# Nanobody design against a RelE family toxin from *Tessaracoccus*

The target is a toxin of the RelE family, from type II toxin-antitoxin systems, found in an uncultured *Tessaracoccus* species.

Target sequence: MAWTIEFTTKAAKAFRKLDKPVQRRIATFLRDVADGEPRRKGKPLKADLAGLWRWPVGDWRVVANLEDDVLLILVVDVDHRSRVYTQ

Starting nanobody, numbered sequentially along the chain: QVQLQESGGGLVQAGGSLRLSCAASGRTSDLRTMGWFRKAPGKEREFVAAIRLLGGKTYYADSVKGRFAFSRDNAKNTVYLQMNSLKPEDTAVYYCVAQLFYVEDLSDPELYDYWGQGTQVTVSS

The two are predicted to dock like this:
Amino acid sequence: MAWTIEFTTKAAKAFRKLDKPVQRRIATFLRDVADGEPRRKGKPLKADLAGLWRWPVGDWRVVANLEDDVLLILVVDVDHRSRVYTQ
Amino acid sequence: QVQLQESGGGLVQAGGSLRLSCAASGRTSDLRTMGWFRKAPGKEREFVAAIRLLGGKTYYADSVKGRFAFSRDNAKNTVYLQMNSLKPEDTAVYYCVAQLFYVEDLSDPELYDYWGQGTQVTVSS
């Protein structure tokens, strides 16, 4: 059913440092994926990092641990994408 | 985009009771946690209580556990804090707080997205 969203303390502090419009955009995105299939968008961080998923949201990257057995999206990181530098 | 309005503060004798109310307005469907902090003169802001709005699980600081209790309106836009067996140490400005997402540390005031203006609670000896 619907997934629950939670932030680690570190990710919550990073999130709150973002400009308010960015916060709203990320919040809207996370709620949308939580209502559906979180893995329908984004991609795994790495094959050897089980459960970790990342989504692009504008110029920002959101990384979460997806815990299917409890339907939890645990956001562990929010940072600026290095889109110019990481082709 | 969310406004929080407290009410119900006042002066009460030790052993008495008060009920605080916090009405949320604006984009309230996005809220996940509502709660209360308090600030006494010369002290840091202190976590009092919180409720996770989905599921209704409540959390209390040790200093108020067993004396304070949450409830909420069926509309889920208003929460109440019933404060019983009040002590002079409970004297403070009480702030309603809210979060957009659950966070593992409920006691850190920097992790709350919205704050009310506060309501004074004074408990006399």

Every structure, contact and binding effect described here was computed by modelling the complexes and scoring the models; none was measured.

## CDR3 against the target's strand and R16

**Trial 1** made the change Y102->L. Y102 sits in CDR3, where its side chain packed against the target's T4 and E6 while its backbone hydrogen-bonded with the backbone of F7. The change was strongly disfavored by the calculation, and the template stayed as it was. The model did not settle on a reliable placement for the variant, so its contacts cannot be read. Leucine is greasy but has no aromatic ring, which may leave T4 and E6 less well covered.

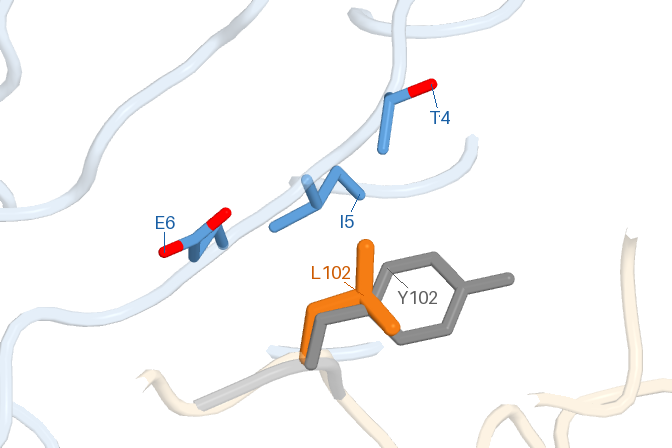
Close-up of Y102->L near target residues T4, I5 and E6, with the old side chain in gray, the new one in orange and the target in blue. Each close-up shows one of several predicted models, with close polar atoms joined by dashes; the text counts only contacts that most of the models share.

**Trial 2** turned to the far end of CDR3 with D113->E. D113 formed a salt bridge with the target's R16. The variant was predicted to bind much more weakly, so the template was kept. Again the modelled pose was too uncertain to show what replaced the salt bridge. Glutamate has the same charge on a longer side chain, so the likely problem is length: the acid seems to need to sit at aspartate's distance.

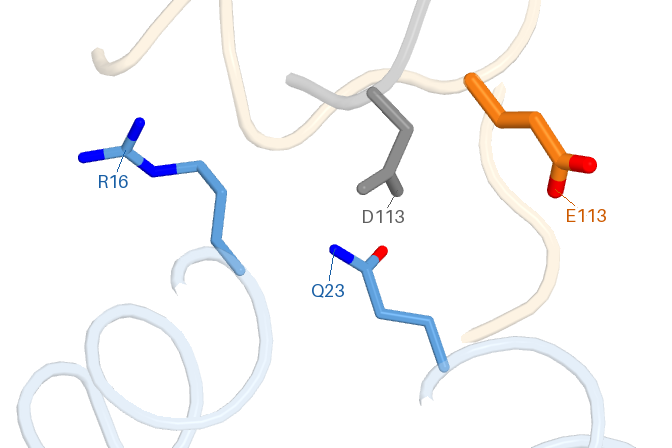
Close-up of D113->E near target residues R16 and Q23.

**Trial 3** made the change E104->S, also in CDR3. E104 packed on the target's T8, and its side chain hydrogen-bonded to the backbone of T9. The change was predicted to be helpful, and S104 was carried into the template. In the new model, S104 hydrogen-bonded to the side chain of E6 and paired backbone to backbone with F7, although F101 no longer packed on R31. A plausible reason is charge: serine removes an acid from the neighborhood of the target's own acidic E6 and can still hydrogen-bond.

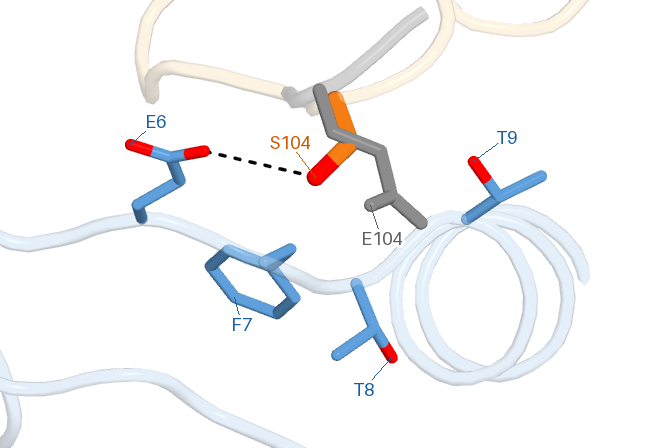
Close-up of E104->S near target residues E6, F7, T8 and T9.

**Trial 4** returned to position 102 with Y102->P, now in the template carrying S104. The tyrosine still packed on T4 and E6 and shared its backbone hydrogen bond with F7. The proline variant greatly underperformed in silico and was dropped. P102 kept the packing on E6 and the backbone bond to F7, but contact with T4 was gone. Nearby, R52 lost its salt bridge with E6, and S104 lost its backbone pairing with F7. Proline is smaller than tyrosine and stiffens the chain, which may have disturbed these neighbors.

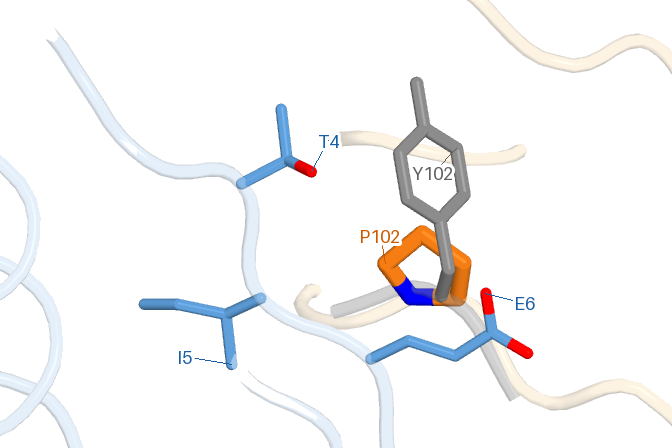
Close-up of Y102->P near target residues T4, I5 and E6.

**Trial 5** tested D113->S at the position that held the salt bridge to R16. The modelled interaction became much weaker, and D113 was retained. No dependable pose emerged, so the new contacts are unknown. Serine is short and uncharged, and so cannot form a salt bridge with the arginine, which probably accounts for much of the loss.

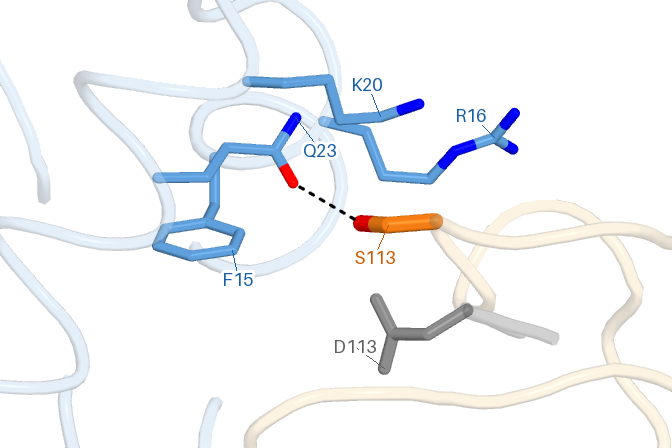
Close-up of D113->S near target residues F15, R16, K20 and Q23.

## The hydrophobic patch, the strand and the R16 side

**Trial 6** made the change Y112->Q, next door to D113. Y112 touched the target through its backbone, which hydrogen-bonded to R16; no side-chain contact was seen. The change was predicted to be harmful, and the template did not move. Q112 had no lasting contact with the target. Losing the bond to R16 fits the weaker prediction, though glutamine also removes an aromatic ring whose role the contacts do not reveal.

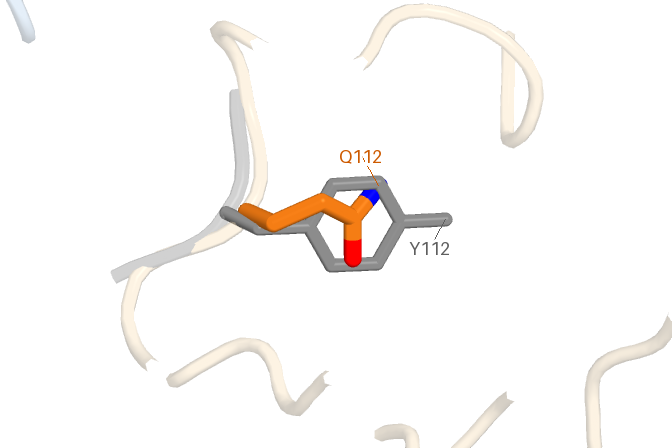
Close-up of Y112->Q, with no target residue close enough to be drawn.

**Trial 7** made the change Y102->Q, replacing the tyrosine that packed on T4 and E6 and paired with F7. The variant was predicted to bind more weakly, and Y102 remained. Glutamine gained a hydrogen bond to E6 while keeping its packing there and the backbone pairing with F7. It lost T4, however, and D30 in CDR1 no longer packed on R31. The added polar contact apparently did not make up for the missing aromatic surface.

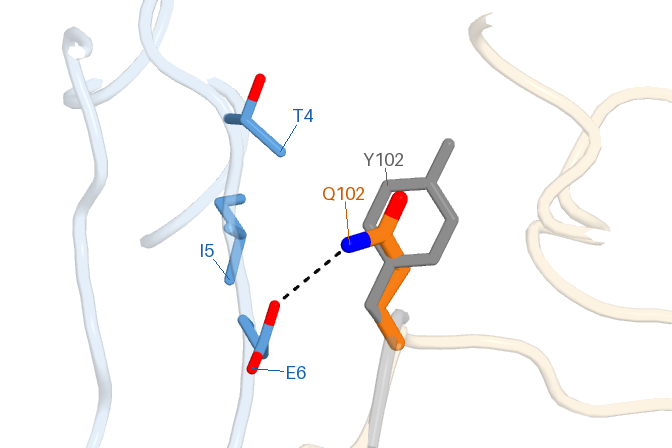
Close-up of Y102->Q near target residues T4, I5 and E6.

**Trial 8** made the change F101->M. F101, in CDR3, packed into a hydrophobic patch formed by the target's I5, F7, F15 and A27. Methionine was disfavored by the calculation, so the phenylalanine stayed. M101 packed on F7, A12 and F15 but gave up I5 and A27, and D30 lost both its packing and its salt bridge with R31. A flexible, non-aromatic chain may simply fill this patch less well.

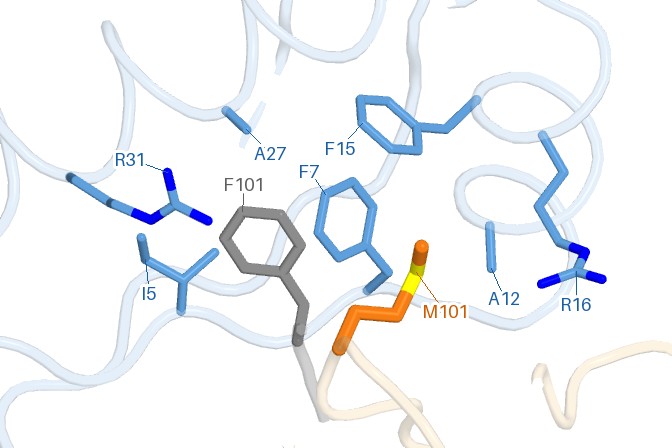
Close-up of F101->M near target residues I5, F7, A12, F15, R16, A27 and R31.

**Trial 9** made the change Y112->V, at the residue whose backbone bonded to R16. This variant, too, underperformed in silico, and the template was unchanged. Yet V112 kept the backbone hydrogen bond to R16, and the side chain of S104 gained one to the backbone of F7. The contacts therefore do not explain the result. They do show that keeping the bond to R16 was not enough to preserve the prediction.

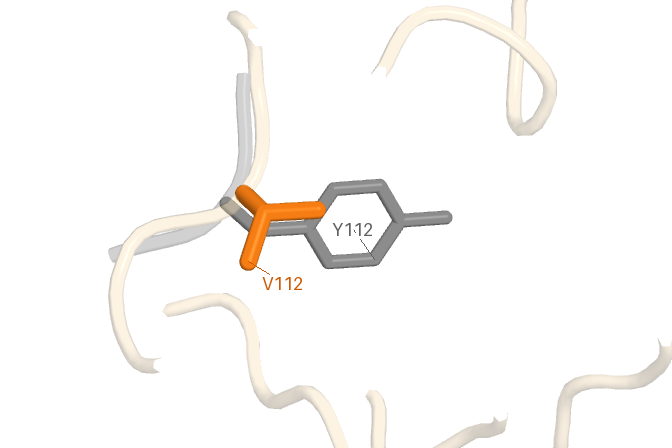
Close-up of Y112->V, with no target residue close enough to be drawn.

**Trial 10** made the change F101->N at the residue filling the I5, F7, F15 and A27 patch. It was predicted to be severely harmful and was not kept. The model gave no trustworthy arrangement for N101. Asparagine is polar and smaller than phenylalanine, a poor match for a greasy surface.

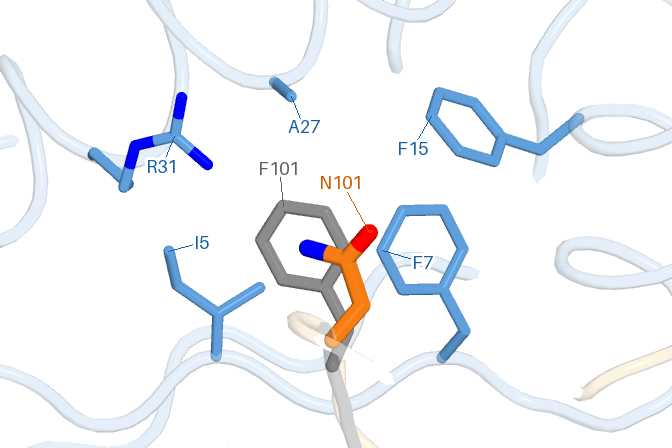
Close-up of F101->N, laid onto the earlier design's pose, near target residues I5, F7, F15, A27 and R31.

**Trial 11** made the change D113->N, once more at the partner of R16. The calculation strongly disfavored it, and the aspartate stayed. The pose was too unsure for contacts to be assigned. Asparagine is nearly the same size as aspartate but carries no charge, so this comparison suggests that the negative charge itself matters.

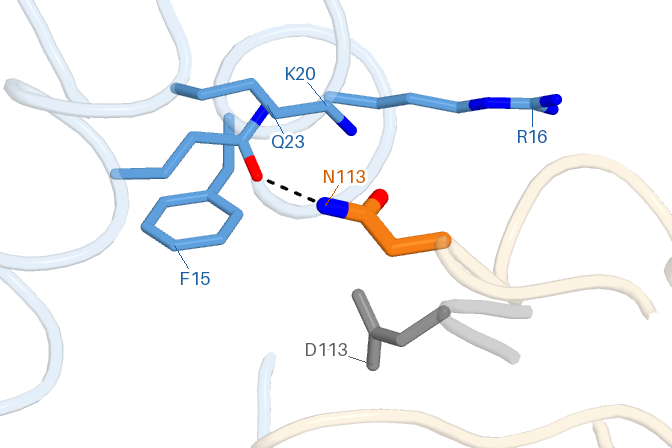
Close-up of D113->N near target residues F15, R16, K20 and Q23.

**Trial 12** made the change F101->V in the same hydrophobic patch. It was predicted to bind much more weakly, leaving F101 in place. No firm pose was obtained. Valine is hydrophobic, so greasiness alone seems insufficient here; its small side chain probably leaves much of the patch unfilled.

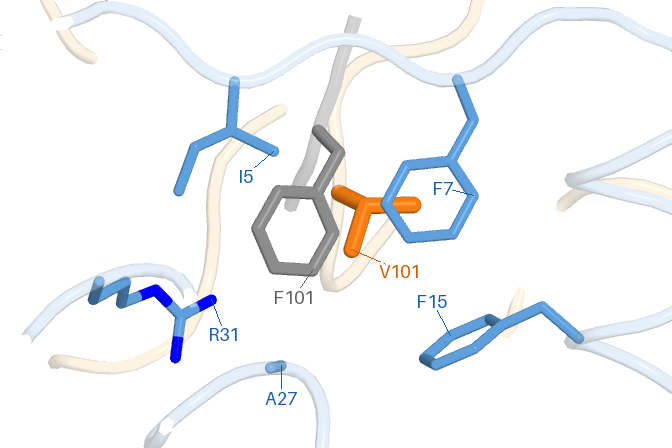
Close-up of F101->V near target residues I5, F7, F15, A27 and R31.

## CDR3 against the helices around T9 and R31

**Trial 13** made the change D105->Y. D105, in CDR3, packed on the target's T9, and its backbone hydrogen-bonded to the same residue. The change was predicted to be harmful, and the template kept its aspartate. Y105 still packed on T9, but the backbone hydrogen bond was gone. Tyrosine is much larger than aspartate, and its bulk may be hard to accommodate here.

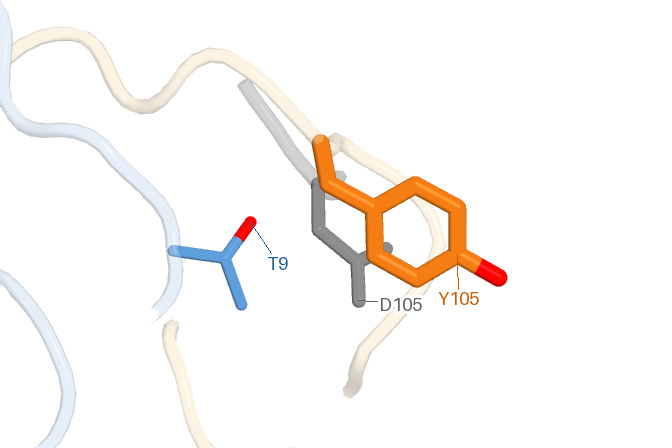
Close-up of D105->Y near target residue T9.

**Trial 14** made the change L111->N. L111 lies toward the end of CDR3 and packed on A12 and K13 of the target. The modelled interaction became far weaker, and leucine was retained. The variant's contacts could not be read with confidence. Swapping a hydrophobic side chain for a polar one probably cost the packing against A12 and the carbon chain of K13.

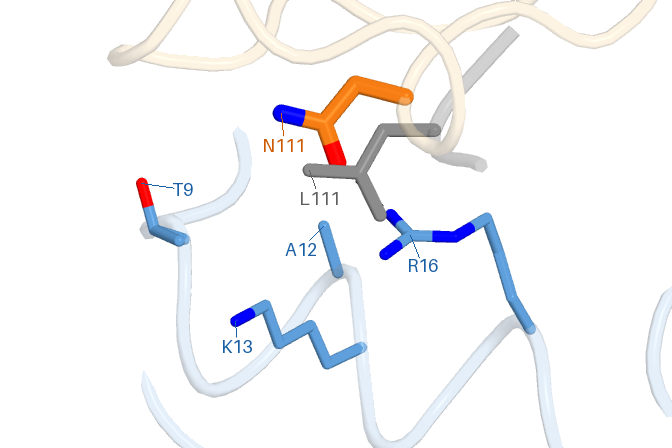
Close-up of L111->N near target residues T9, A12, K13 and R16.

**Trial 15** made the change D105->R at the residue resting on T9. It was predicted to be strongly harmful, so D105 stayed. The model offered no reliable pose. Arginine is long and positively charged, and the target's K13 lies nearby, so crowding or repulsion could both contribute.

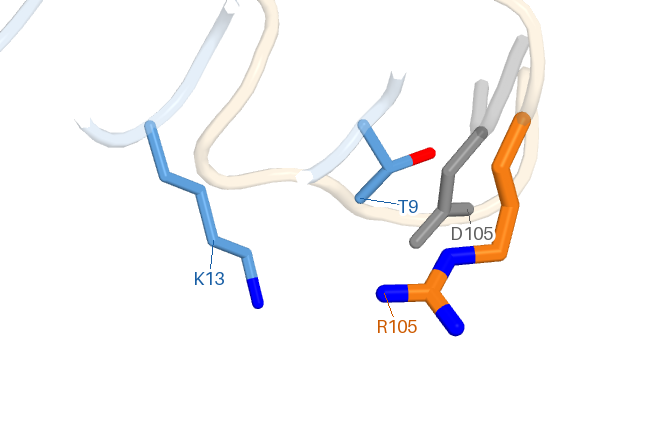
Close-up of D105->R near target residues T9 and K13.

**Trial 16** made the change D105->T at the same position. This variant outperformed the template in silico, and T105 was carried forward alongside S104. T105 packed on T9 without the backbone hydrogen bond. Elsewhere, F101 packed on R31 again, and the side chain of S104 gained a hydrogen bond to the backbone of F7. A compact, uncharged side chain seems to suit T9, and the losses with tyrosine and arginine are consistent with a limit on size.

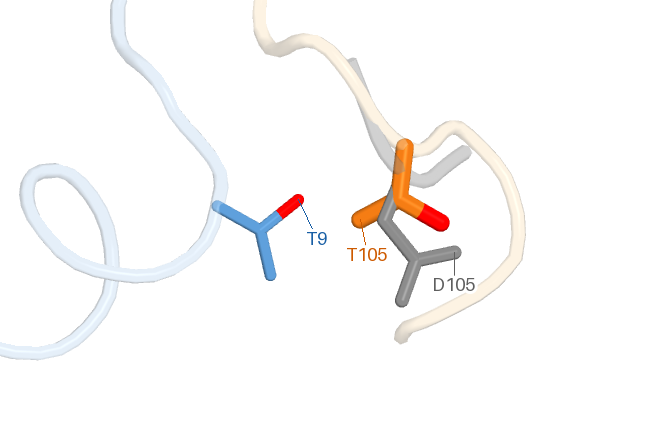
Close-up of D105->T near target residue T9.

**Trial 17** made the change L100->F. L100, at the start of the CDR3 contact region, made only marginal contact with the target's R31. The change was disfavored by the calculation, and L100 remained. F100 touched R31 just as lightly, while F101 gained packing on F15. Nothing in these contacts accounts for the weaker prediction.

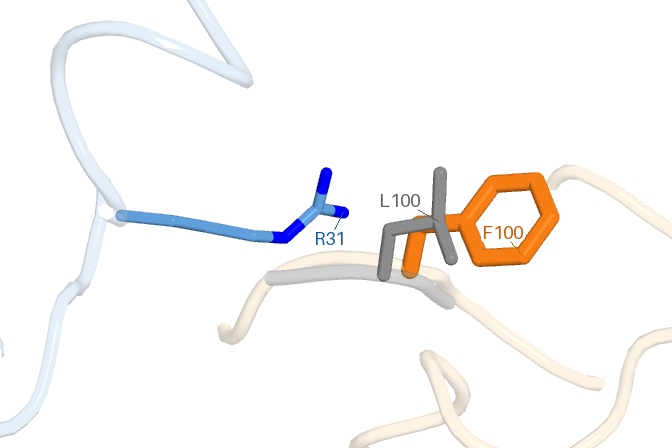
Close-up of L100->F near target residue R31.

## The best design and what this target wants

The best design carried two changes from the start, E104->S and D105->T, and was predicted to bind much more tightly than the starting nanobody. Confidence in its modelled interface was moderate, and whether it binds in reality is unknown.

Best design: QVQLQESGGGLVQAGGSLRLSCAASGRTSDLRTMGWFRKAPGKEREFVAAIRLLGGKTYYADSVKGRFAFSRDNAKNTVYLQMNSLKPEDTAVYYCVAQLFYVSTLSDPELYDYWGQGTQVTVSS

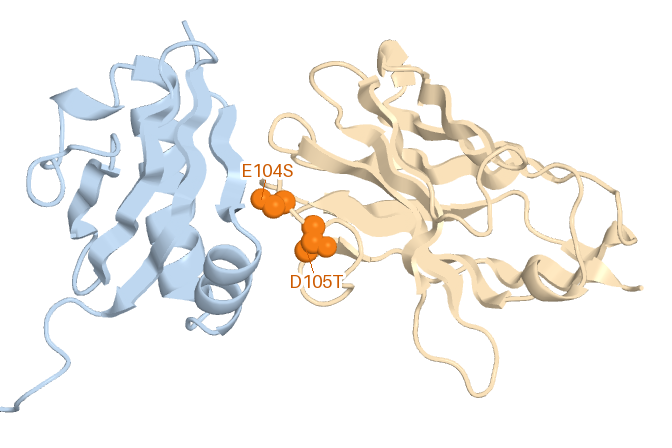
The whole final complex, with the target in pale blue, the binder in pale orange and the side chains that differ from the start as orange spheres.

The predictions favor a CDR3 that covers the target's strand from T4 to T8 and reaches the helix carrying T9 to R16. Position 101 wants a large aromatic side chain against I5, F7 and A27; methionine, valine and asparagine all fell short. Position 102 wants tyrosine over T4 and E6, since leucine, proline and glutamine were each predicted to be worse, even where the backbone pairing with F7 survived.

Position 113 wants aspartate facing R16: both its charge and its length appear to matter. Position 111 favors a hydrophobic residue on A12 and K13, though only asparagine was tried against it. At 104, a small polar residue near E6 was preferred to an acid. At 105, compact threonine on T9 was preferred to aspartate, while bulky tyrosine and arginine are best avoided.

Two positions call for caution. Tyrosine at 112 and leucine at 100 were both favored over their replacements, but the contacts do not say why. The salt bridges from D30 to R31 and from R52 to E6 persisted in the best model and look worth keeping, although neither residue was itself changed.